# Reshaping a minibinder against RusA

A phenylalanine in a loop, next to an aspartate and near the start of the chain, marks this site on the Holliday junction resolvase RusA. A 92-residue minibinder meets it with a set of beta strands.

Target sequence: MKLKLIIDNNVLDKYNKYYFKKHPRARKVPIEKPIHPSINVWMILMRPAMNLLKQKWKDFIIWYINDLGYQDFKIGNCIIEYTYFMPTKRRADNDNMTPKFINDGLVESGFLVDDDYKHLKKIILACDYDKNNPRTEIVVYINGQINIEEVIE

Starting binder: SLLDLPLRATAEGVDFEADVTVDANGDAELELRVEGRTVRRRARAPNADYFVFFADNLLVQLKRSGDTVVISVLYQTPDEEIVKAVLTGERQ

The predicted pose of the binder on its target:
């Protein structure tokens, strides 16, 4: 079974409306781009700023999973492909696009059981270009996982 | 039996039907019928109120809270489209 999740500007617009309804005093959008920040960006932040960025992405992904109705499915054996469609043709190194904060949200929402090597077997990181529709495409390949099935005879 | 009648939903022209039973030990069985397939899964108490499973092109969640049962199904068609269905019932 294969699930495709698309984070584009339309998803961000929906989340920002939800966020400002929940936080009427907020002045800034919580998520500015539909693409996870590069390790080159978040690794150099001061700890409070990095923790804030982590929490913003985690809360966004929890909301997105709940909006899709995919919460608490507890996928326990999968491979995930993350493809980032960049708005510019700048050089992008695939290994800098580690989805650390996305995976934190996928686990906390109950979409995944965990993101350790026993549950998330492999990740595939790819970058591409799309000026007109920058986005993150997440493809989840589910490998015959049965979480709580018991035989009663 | 937990419910007197099977749960039903139709989503995107696909019909879903489910029976939920609970035995004397509190163990639950879900029987899901979709597109000519029948899938059966059992859960032991205390997991009888919440369980999930995968079966080929089906990802299924059962949640029971008080008198309410909610079954959430993700069905992948042969064309790789996802049909999402929610079957809701109340204990009589």
């Amino acid at each position: 079974m294969k699930l495709k999740l698309i984070i584009d500007n339309n998803v961000l617009d929906k989340y920002n409306k939800y966020y400002f309804k929940k936080h009427p005093r907020a002045r800034k959008v919580p998520i500015e781009k539909p693409i996870h920040p590069s390790i080159n960006v978040w690794m150099i932040l001061m700890r409070p700023a990095m923790n804030l960025l982590k929490q913003k992405w985690k809360d966004f992904i929890i909301w997105y999973i709940n909006d899709l109705g995919y919460q608490d499915f507890k996928i326990g054996n999968c491979i995930i492909e993350y493809t980032y469609f960049m708005p510019t043709k700048r050089r992008a190194d695939n290994d800098n696009m580690t989805p650390k904060f996305i995976n934190d949200g996928l686990v906390e929402s109950g979409f995944l059981v965990d993101d350790d090597y026993k549950h998330l077997k492999k990740i595939i990181l790819a970058c591409d270009y799309d000026k007109n529709n920058p986005r993150t495409e997440i493809v989840v390949y589910i490998n015959g996982q049965i979480n709580i099935e018991e035989v009663i005879e | 039996s937990l419910l007197d009648l099977p749960l039903r939903a139709t989503a995107e022209g696909v019909d879903f039907e489910a029976d939920v039973t609970v035995d004397a030990n509190g163990d639950a069985e879900l029987e899901l019928r979709v597109e000519g397939r029948t899938v059966r899964r059992r859960a032991r108490a205390p997991n009888a109120d919440y369980f999930v499973f995968f079966a080929d092109n089906l990802l299924v969640q059962l949640k029971r809270s008080g008198d309410t049962v909610v079954i959430s199904v993700l069905y992948q068609t042969p064309d790789e489209e996802i049909v999402k269905a929610v079957l809701t019932g109340e204990r009589q």

Every structure and change in binding here is predicted, not measured. Replacements are always in the binder, and each variant is built on and compared with the reference, the best design so far.

## Gln61Lys and Lys84His

Problem: Gln61, on strand 6, touches target Phe73 and hydrogen-bonds to the Gln71 and Asp72 backbones. Lys84, on strand 8, bonds to target Leu68's backbone. Does the Gln61Lys, Lys84His variant bind more tightly or more loosely?

Solution: More tightly, by prediction, and it becomes the reference. Lys61 trades the Asp72 bond for packing there, while His84 keeps the Leu68 bond and adds target Gly69 and Tyr70. Positive charge near Asp72 may help, though neither replacement is isolated.

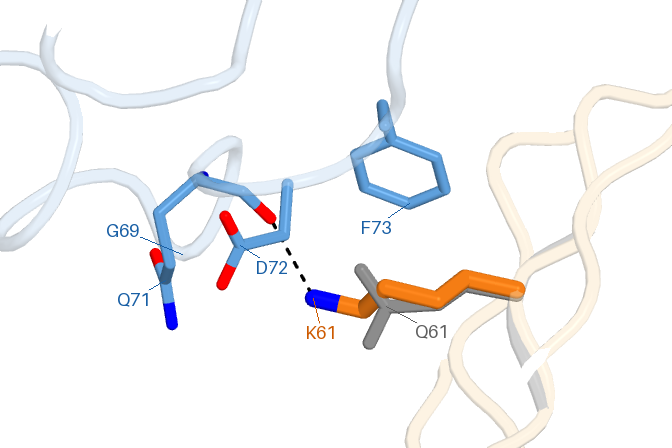
Gln61Lys, with the old side chain gray, the new one orange, and target Gly69, Gln71, Asp72 and Phe73 blue. Only one of the repeated predictions is pictured each time, with dashes for its possible hydrogen bonds; the text counts only contacts that most of the models share.

## Phe54Pro and Gln76Ser

Problem: Phe54, on strand 5, rests against target Met1, Ile142 and Asn143. Gln76, on strand 7, touches target Met1 and bonds to Lys2's backbone. Do Phe54Pro and Gln76Ser strengthen the hold?

Solution: No, predicted binding weakens. Pro54 has no lasting contact, Ser76 only grazes Met1, and binder Glu80 loses its salt bridge to Lys2. Both side chains are probably too short.

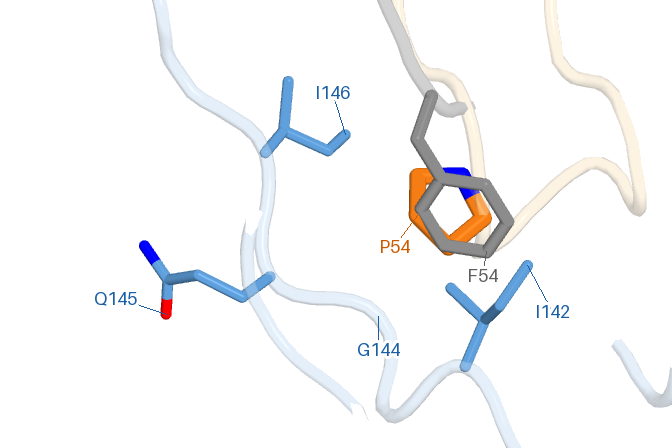
Phe54Pro near target Ile142 and Gly144, with the old binder overlaid on the new pose.

## Tyr50Arg and His84Leu

Problem: Tyr50, on strand 5, lies against target Asp72 and bonds to its backbone. His84 meets target Leu68, Gly69 and Tyr70. Does the Tyr50Arg, His84Leu variant lose affinity?

Solution: Yes, much predicted affinity is lost. No reliable pose emerges, so we can only suspect that the target loop needs one or both rings.

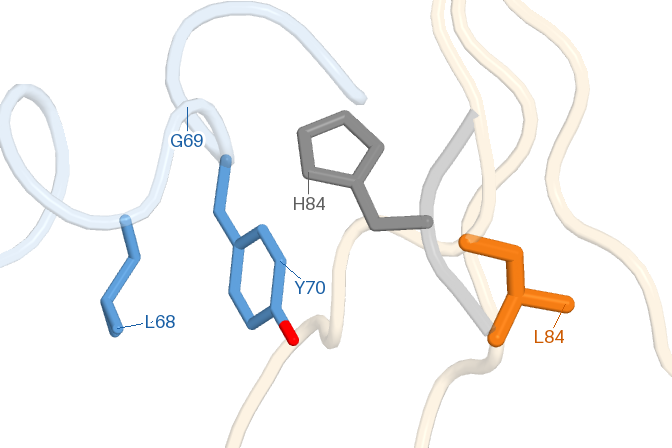
His84Leu, superimposed on the earlier pose, beside target Leu68, Gly69 and Tyr70.

## Leu59Tyr and Lys63Arg

Problem: On strand 6, Leu59 nestles among target Met1, Phe73 and Ile75, while Lys63 brushes Asp72. Is binding worse or better with Leu59Tyr and Lys63Arg?

Solution: Far worse in the prediction, which cannot place the binder with confidence. Tyrosine may be too large and polar for this hydrophobic patch, but arginine could share the blame.

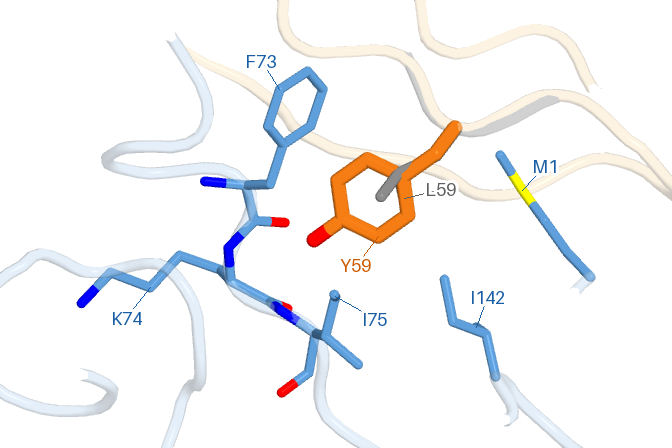
Leu59Tyr, superimposed on the earlier pose, among target Met1, Phe73 and Ile75.

## Val52Thr

Problem: Val52, on strand 5, touches target Phe73. With Val52Thr, is binding increased, decreased or unchanged?

Solution: Increased, as modelled, so Thr52 joins the reference. It keeps the contact and hydrogen-bonds to Phe73's backbone. Adding a hydroxyl within valine's shape probably explains the gain.

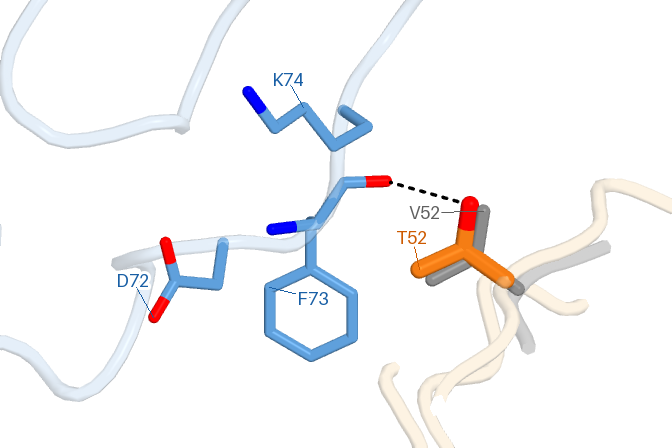
Val52Thr beside target Asp72, Phe73 and Lys74.

## His84Trp

Problem: His84 now touches only target Gly69. Does the His84Trp variant bind more tightly or more loosely?

Solution: Far more loosely, the prediction says. Trp84 touches target Leu68 as well as Gly69, so contacts do not explain the loss. Its bulk may be hard to accommodate.

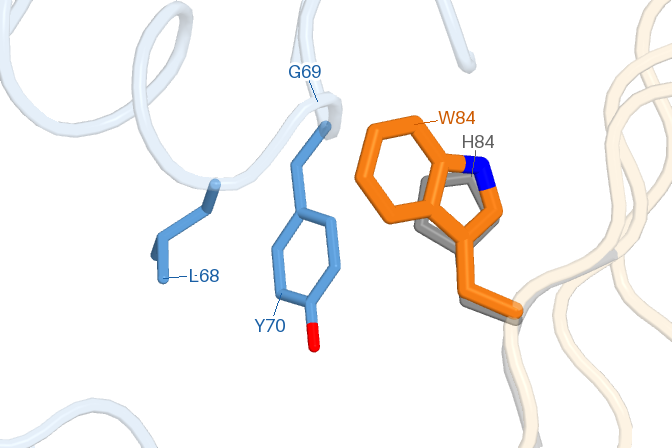
His84Trp beside target Leu68, Gly69 and Tyr70.

## Leu59Phe and Lys61Leu

Problem: Leu59 meets target Met1, Phe73 and Ile75, and Lys61 meets target Gln71, Asp72 and Phe73. Do Leu59Phe and Lys61Leu strengthen the hold?

Solution: No, computed binding gets much weaker. Phe59 additionally reaches target Ile142, but Leu61 keeps only Phe73, and binder Thr52 leaves that residue. Crowding at 59, lost charge at 61, or both may be responsible.

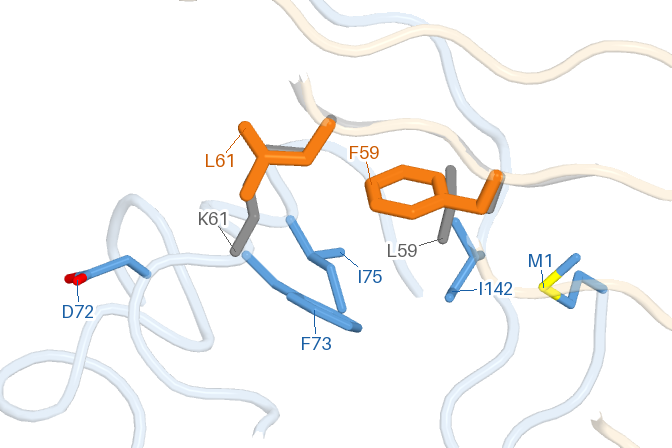
Leu59Phe and Lys61Leu near target Met1, Asp72 and Phe73, with the old binder overlaid on the new pose.

## Asp56Ala and Lys61Glu

Problem: Asp56, in a loop, grazes target Met1, while Lys61 lies against target Asp72 and Phe73. Does the Asp56Ala, Lys61Glu variant lose affinity?

Solution: Yes, a large loss is predicted. Ala56 makes no stable contact, Glu61 puts negative charge beside Asp72, and the binder shifts. Repulsion is the likely cause, though the pairing leaves it unproven.

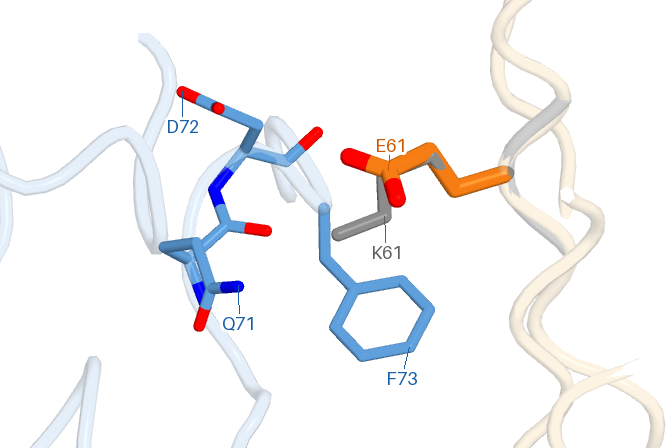
Lys61Glu near target Gln71, Asp72 and Phe73, with the old binder overlaid on the new pose.

## Lys61His

Problem: Lys61 bonds to target Gln71's backbone while touching Asp72 and Phe73. Is binding worse or better with Lys61His?

Solution: Far worse, as computed. His61 keeps the packing but bonds to Asp72's backbone instead, and binder Tyr50 loses its own bond there. Shorter and mostly neutral, histidine probably lacks the reach and charge this loop prefers.

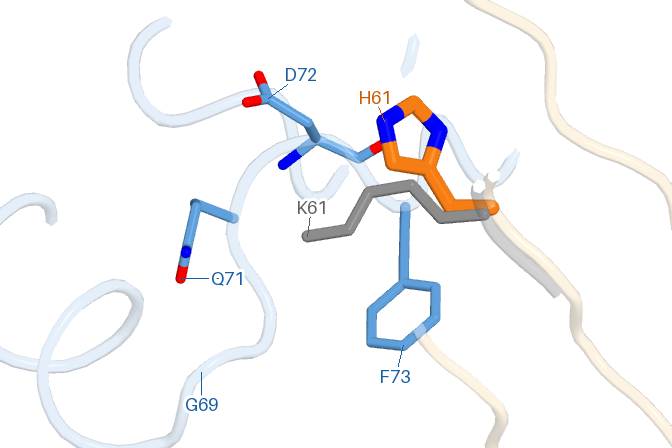
Lys61His beside target Gln71, Asp72 and Phe73.

## Leu74Tyr and Gln76Ile

Problem: On strand 7, Leu74 sits against target Leu3, Tyr70 and Phe73, and Gln76 bonds to target Lys2's backbone. With Leu74Tyr and Gln76Ile, is binding increased, decreased or unchanged?

Solution: Sharply decreased, by prediction, with no trustworthy pose. Tyrosine may overfill leucine's space, and isoleucine's side chain cannot hydrogen-bond. Either could matter.

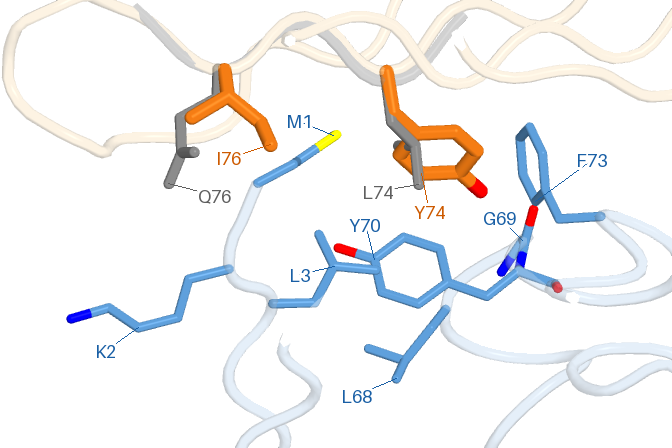
Leu74Tyr and Gln76Ile, superimposed on the earlier pose, near target Lys2, Leu3, Tyr70 and Phe73.

## Phe54Pro

Problem: Phe54 covers target Met1, Ile142 and Asn143. Does Phe54Pro alone strengthen the hold?

Solution: No, modelled binding weakens. Pro54 merely skims Asn143, and binder Tyr50 and Ser72 lose contacts with the target loop. Proline removes the aromatic surface and may also distort the strand.

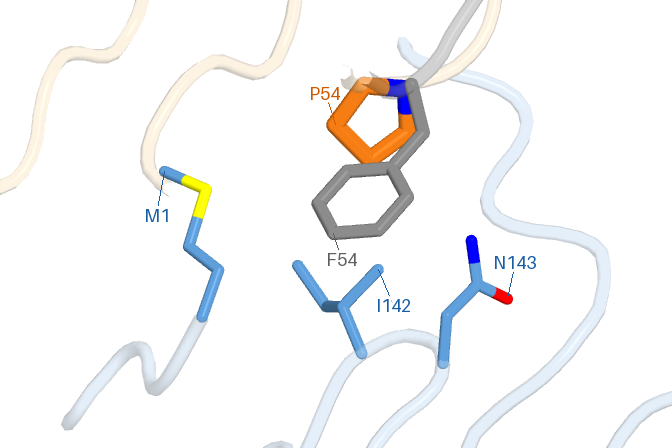
Phe54Pro beside target Met1, Ile142 and Asn143.

## Gln76Glu

Problem: Gln76 touches target Met1 and bonds to Lys2's backbone. Does the Gln76Glu variant lose affinity?

Solution: No, predicted affinity is about preserved, and the reference stays. Similarly shaped Glu76 keeps both contacts. The binder's Glu80 salt bridge and Thr52 hydrogen bond disappear, perhaps offset as its Leu74 and Ile82 reach Met1 and His84 bonds to target Leu68.

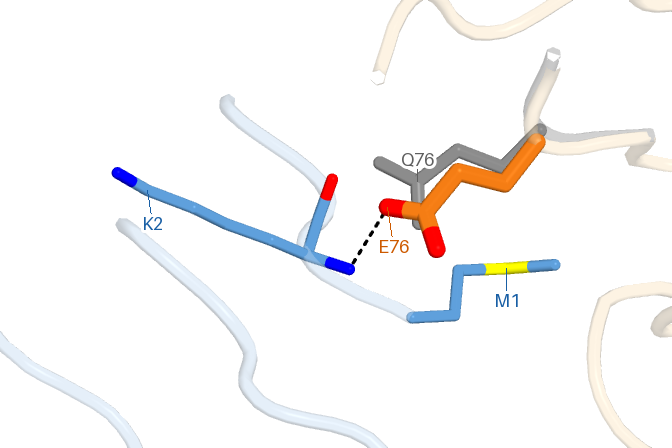
Gln76Glu beside target Met1 and Lys2.

## Leu58Trp

Problem: Leu58, on strand 6, hardly reaches target Met1. Is binding worse or better with Leu58Trp?

Solution: Worse, as modelled. Trp58 still only brushes Met1, so its bulk apparently buys nothing. Binder Thr52 loses a hydrogen bond while His84 gains one, leaving the cause unclear.

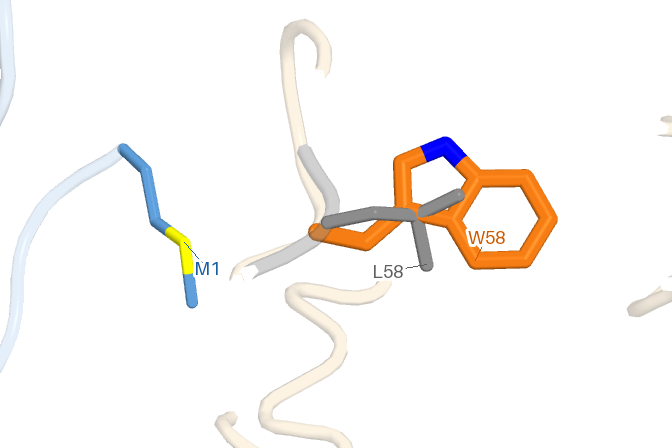
Leu58Trp near target Met1.

## Phe54Arg

Problem: Phe54 lies on target Met1, Ile142 and Asn143. With Phe54Arg, is binding increased, decreased or unchanged?

Solution: Decreased, in the prediction. Arg54 touches Ile142 and bonds to its backbone but abandons Met1 and Asn143. As with proline, losing the broad hydrophobic contact seems costly.

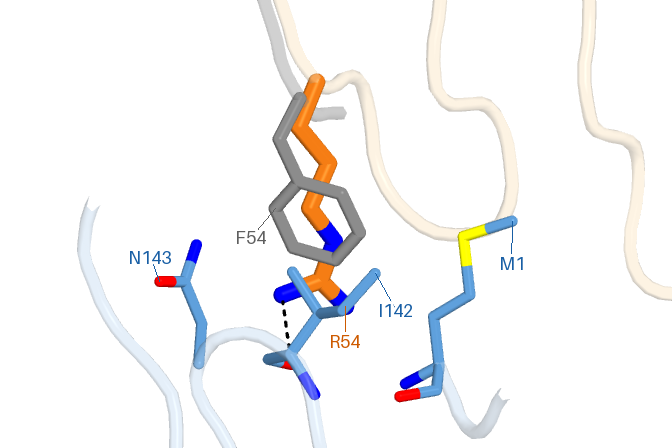
Phe54Arg beside target Met1, Ile142 and Asn143.

## Arg37Lys and Ile71Val

Problem: Neither Arg37, on strand 4, nor Ile71, on strand 7, consistently touches the target. Does the Arg37Lys, Ile71Val variant bind more tightly or more loosely?

Solution: More tightly, by prediction, and both replacements enter the reference. The new residues also stay clear of the target, so contacts cannot explain the gain.

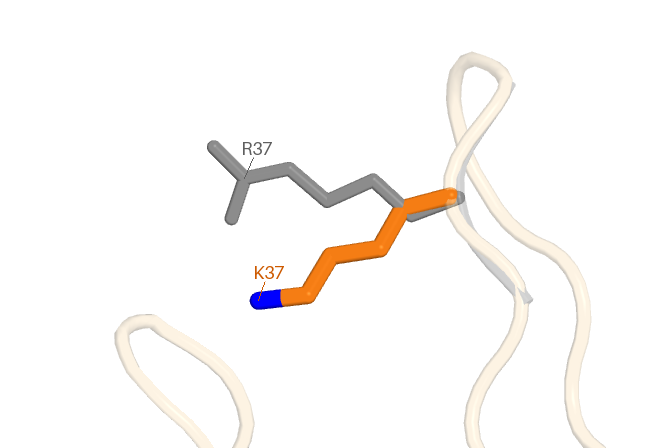
Arg37Lys, with the old binder overlaid on the new pose and no target residue near enough to draw.

## Leu62Gln and Gln76Glu

Problem: Leu62, on strand 6, has no regular target contact, while Gln76 meets target Met1 and Lys2. Do Leu62Gln and Gln76Glu strengthen the hold?

Solution: No, computed binding stays roughly level, and neither is kept. Gln62 remains off the interface and Glu76 retains its partners. Extra packing on Met1 may again balance binder Glu80's lost salt bridge.

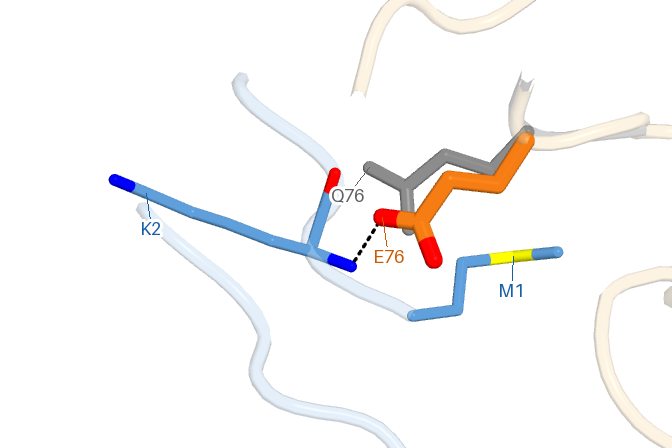
Gln76Glu near target Met1 and Lys2.

## Asn57Asp and Leu74Pro

Problem: Asn57, in a loop, skims target Met1, and Leu74 contacts target Leu3, Tyr70 and Phe73. Does the Asn57Asp, Leu74Pro variant lose affinity?

Solution: Yes, predicted affinity falls steeply, and the pose is uncertain. Proline lacks the backbone hydrogen used in strand pairing, making it the likelier culprit.

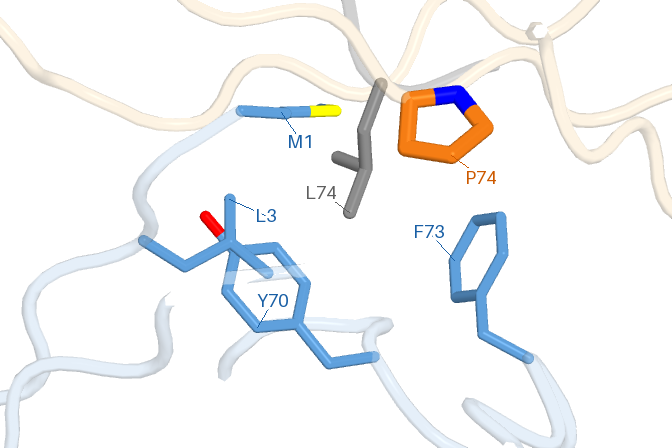
Leu74Pro, superimposed on the earlier pose, near target Leu3, Tyr70 and Phe73.

## Leu59Thr and Leu74Pro

Problem: Leu59 and Leu74 both press against target Phe73 and its hydrophobic neighbors. Is binding worse or better with Leu59Thr and Leu74Pro?

Solution: Far worse, as computed, without a dependable pose. Both replacements remove hydrophobic surface and proline may disrupt its strand, but their effects cannot be separated.

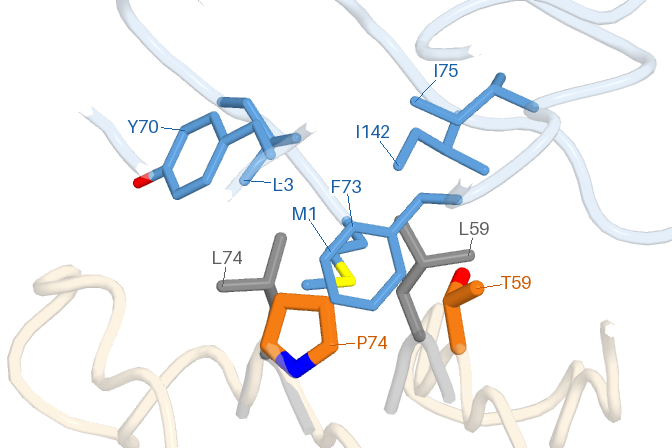
Leu74Pro and Leu59Thr, superimposed on the earlier pose, near target Met1, Leu3, Phe73 and Ile75.

## What this target wants

The best design carries Arg37Lys, Val52Thr, Gln61Lys, Ile71Val and Lys84His. It has a confidently modelled interface and is predicted to bind far better than the start.

Final binder: SLLDLPLRATAEGVDFEADVTVDANGDAELELRVEGKTVRRRARAPNADYFTFFADNLLVKLKRSGDTVVVSVLYQTPDEEIVHAVLTGERQ

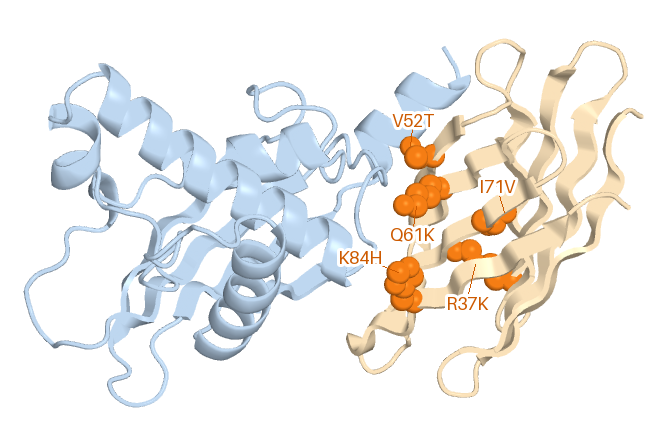
The final complex, with the target pale blue, the binder pale orange, and side chains that differ from the start as orange spheres.

The predictions favor a hydrophobic center, with binder Leu59 and Leu74 around target Phe73, and binder Phe54 over target Met1 and Ile142. Every variant changing either leucine fares much worse, although each also carries another replacement.

Along the target loop, they favor a long, positive lysine at binder position 61, near target Asp72, and a small, polar threonine at 52, although its hydrogen bond is absent from the final model. Binder Tyr50 and His84 line the same loop. Position 76 accepts glutamine or glutamate, either bonding to target Lys2's backbone.

They disfavor proline in the contacting strands, arginine at 54, tryptophan at 58 or 84, and giving up lysine at 61. Conservative replacements away from the interface can also improve predicted binding, for reasons the contacts do not reveal.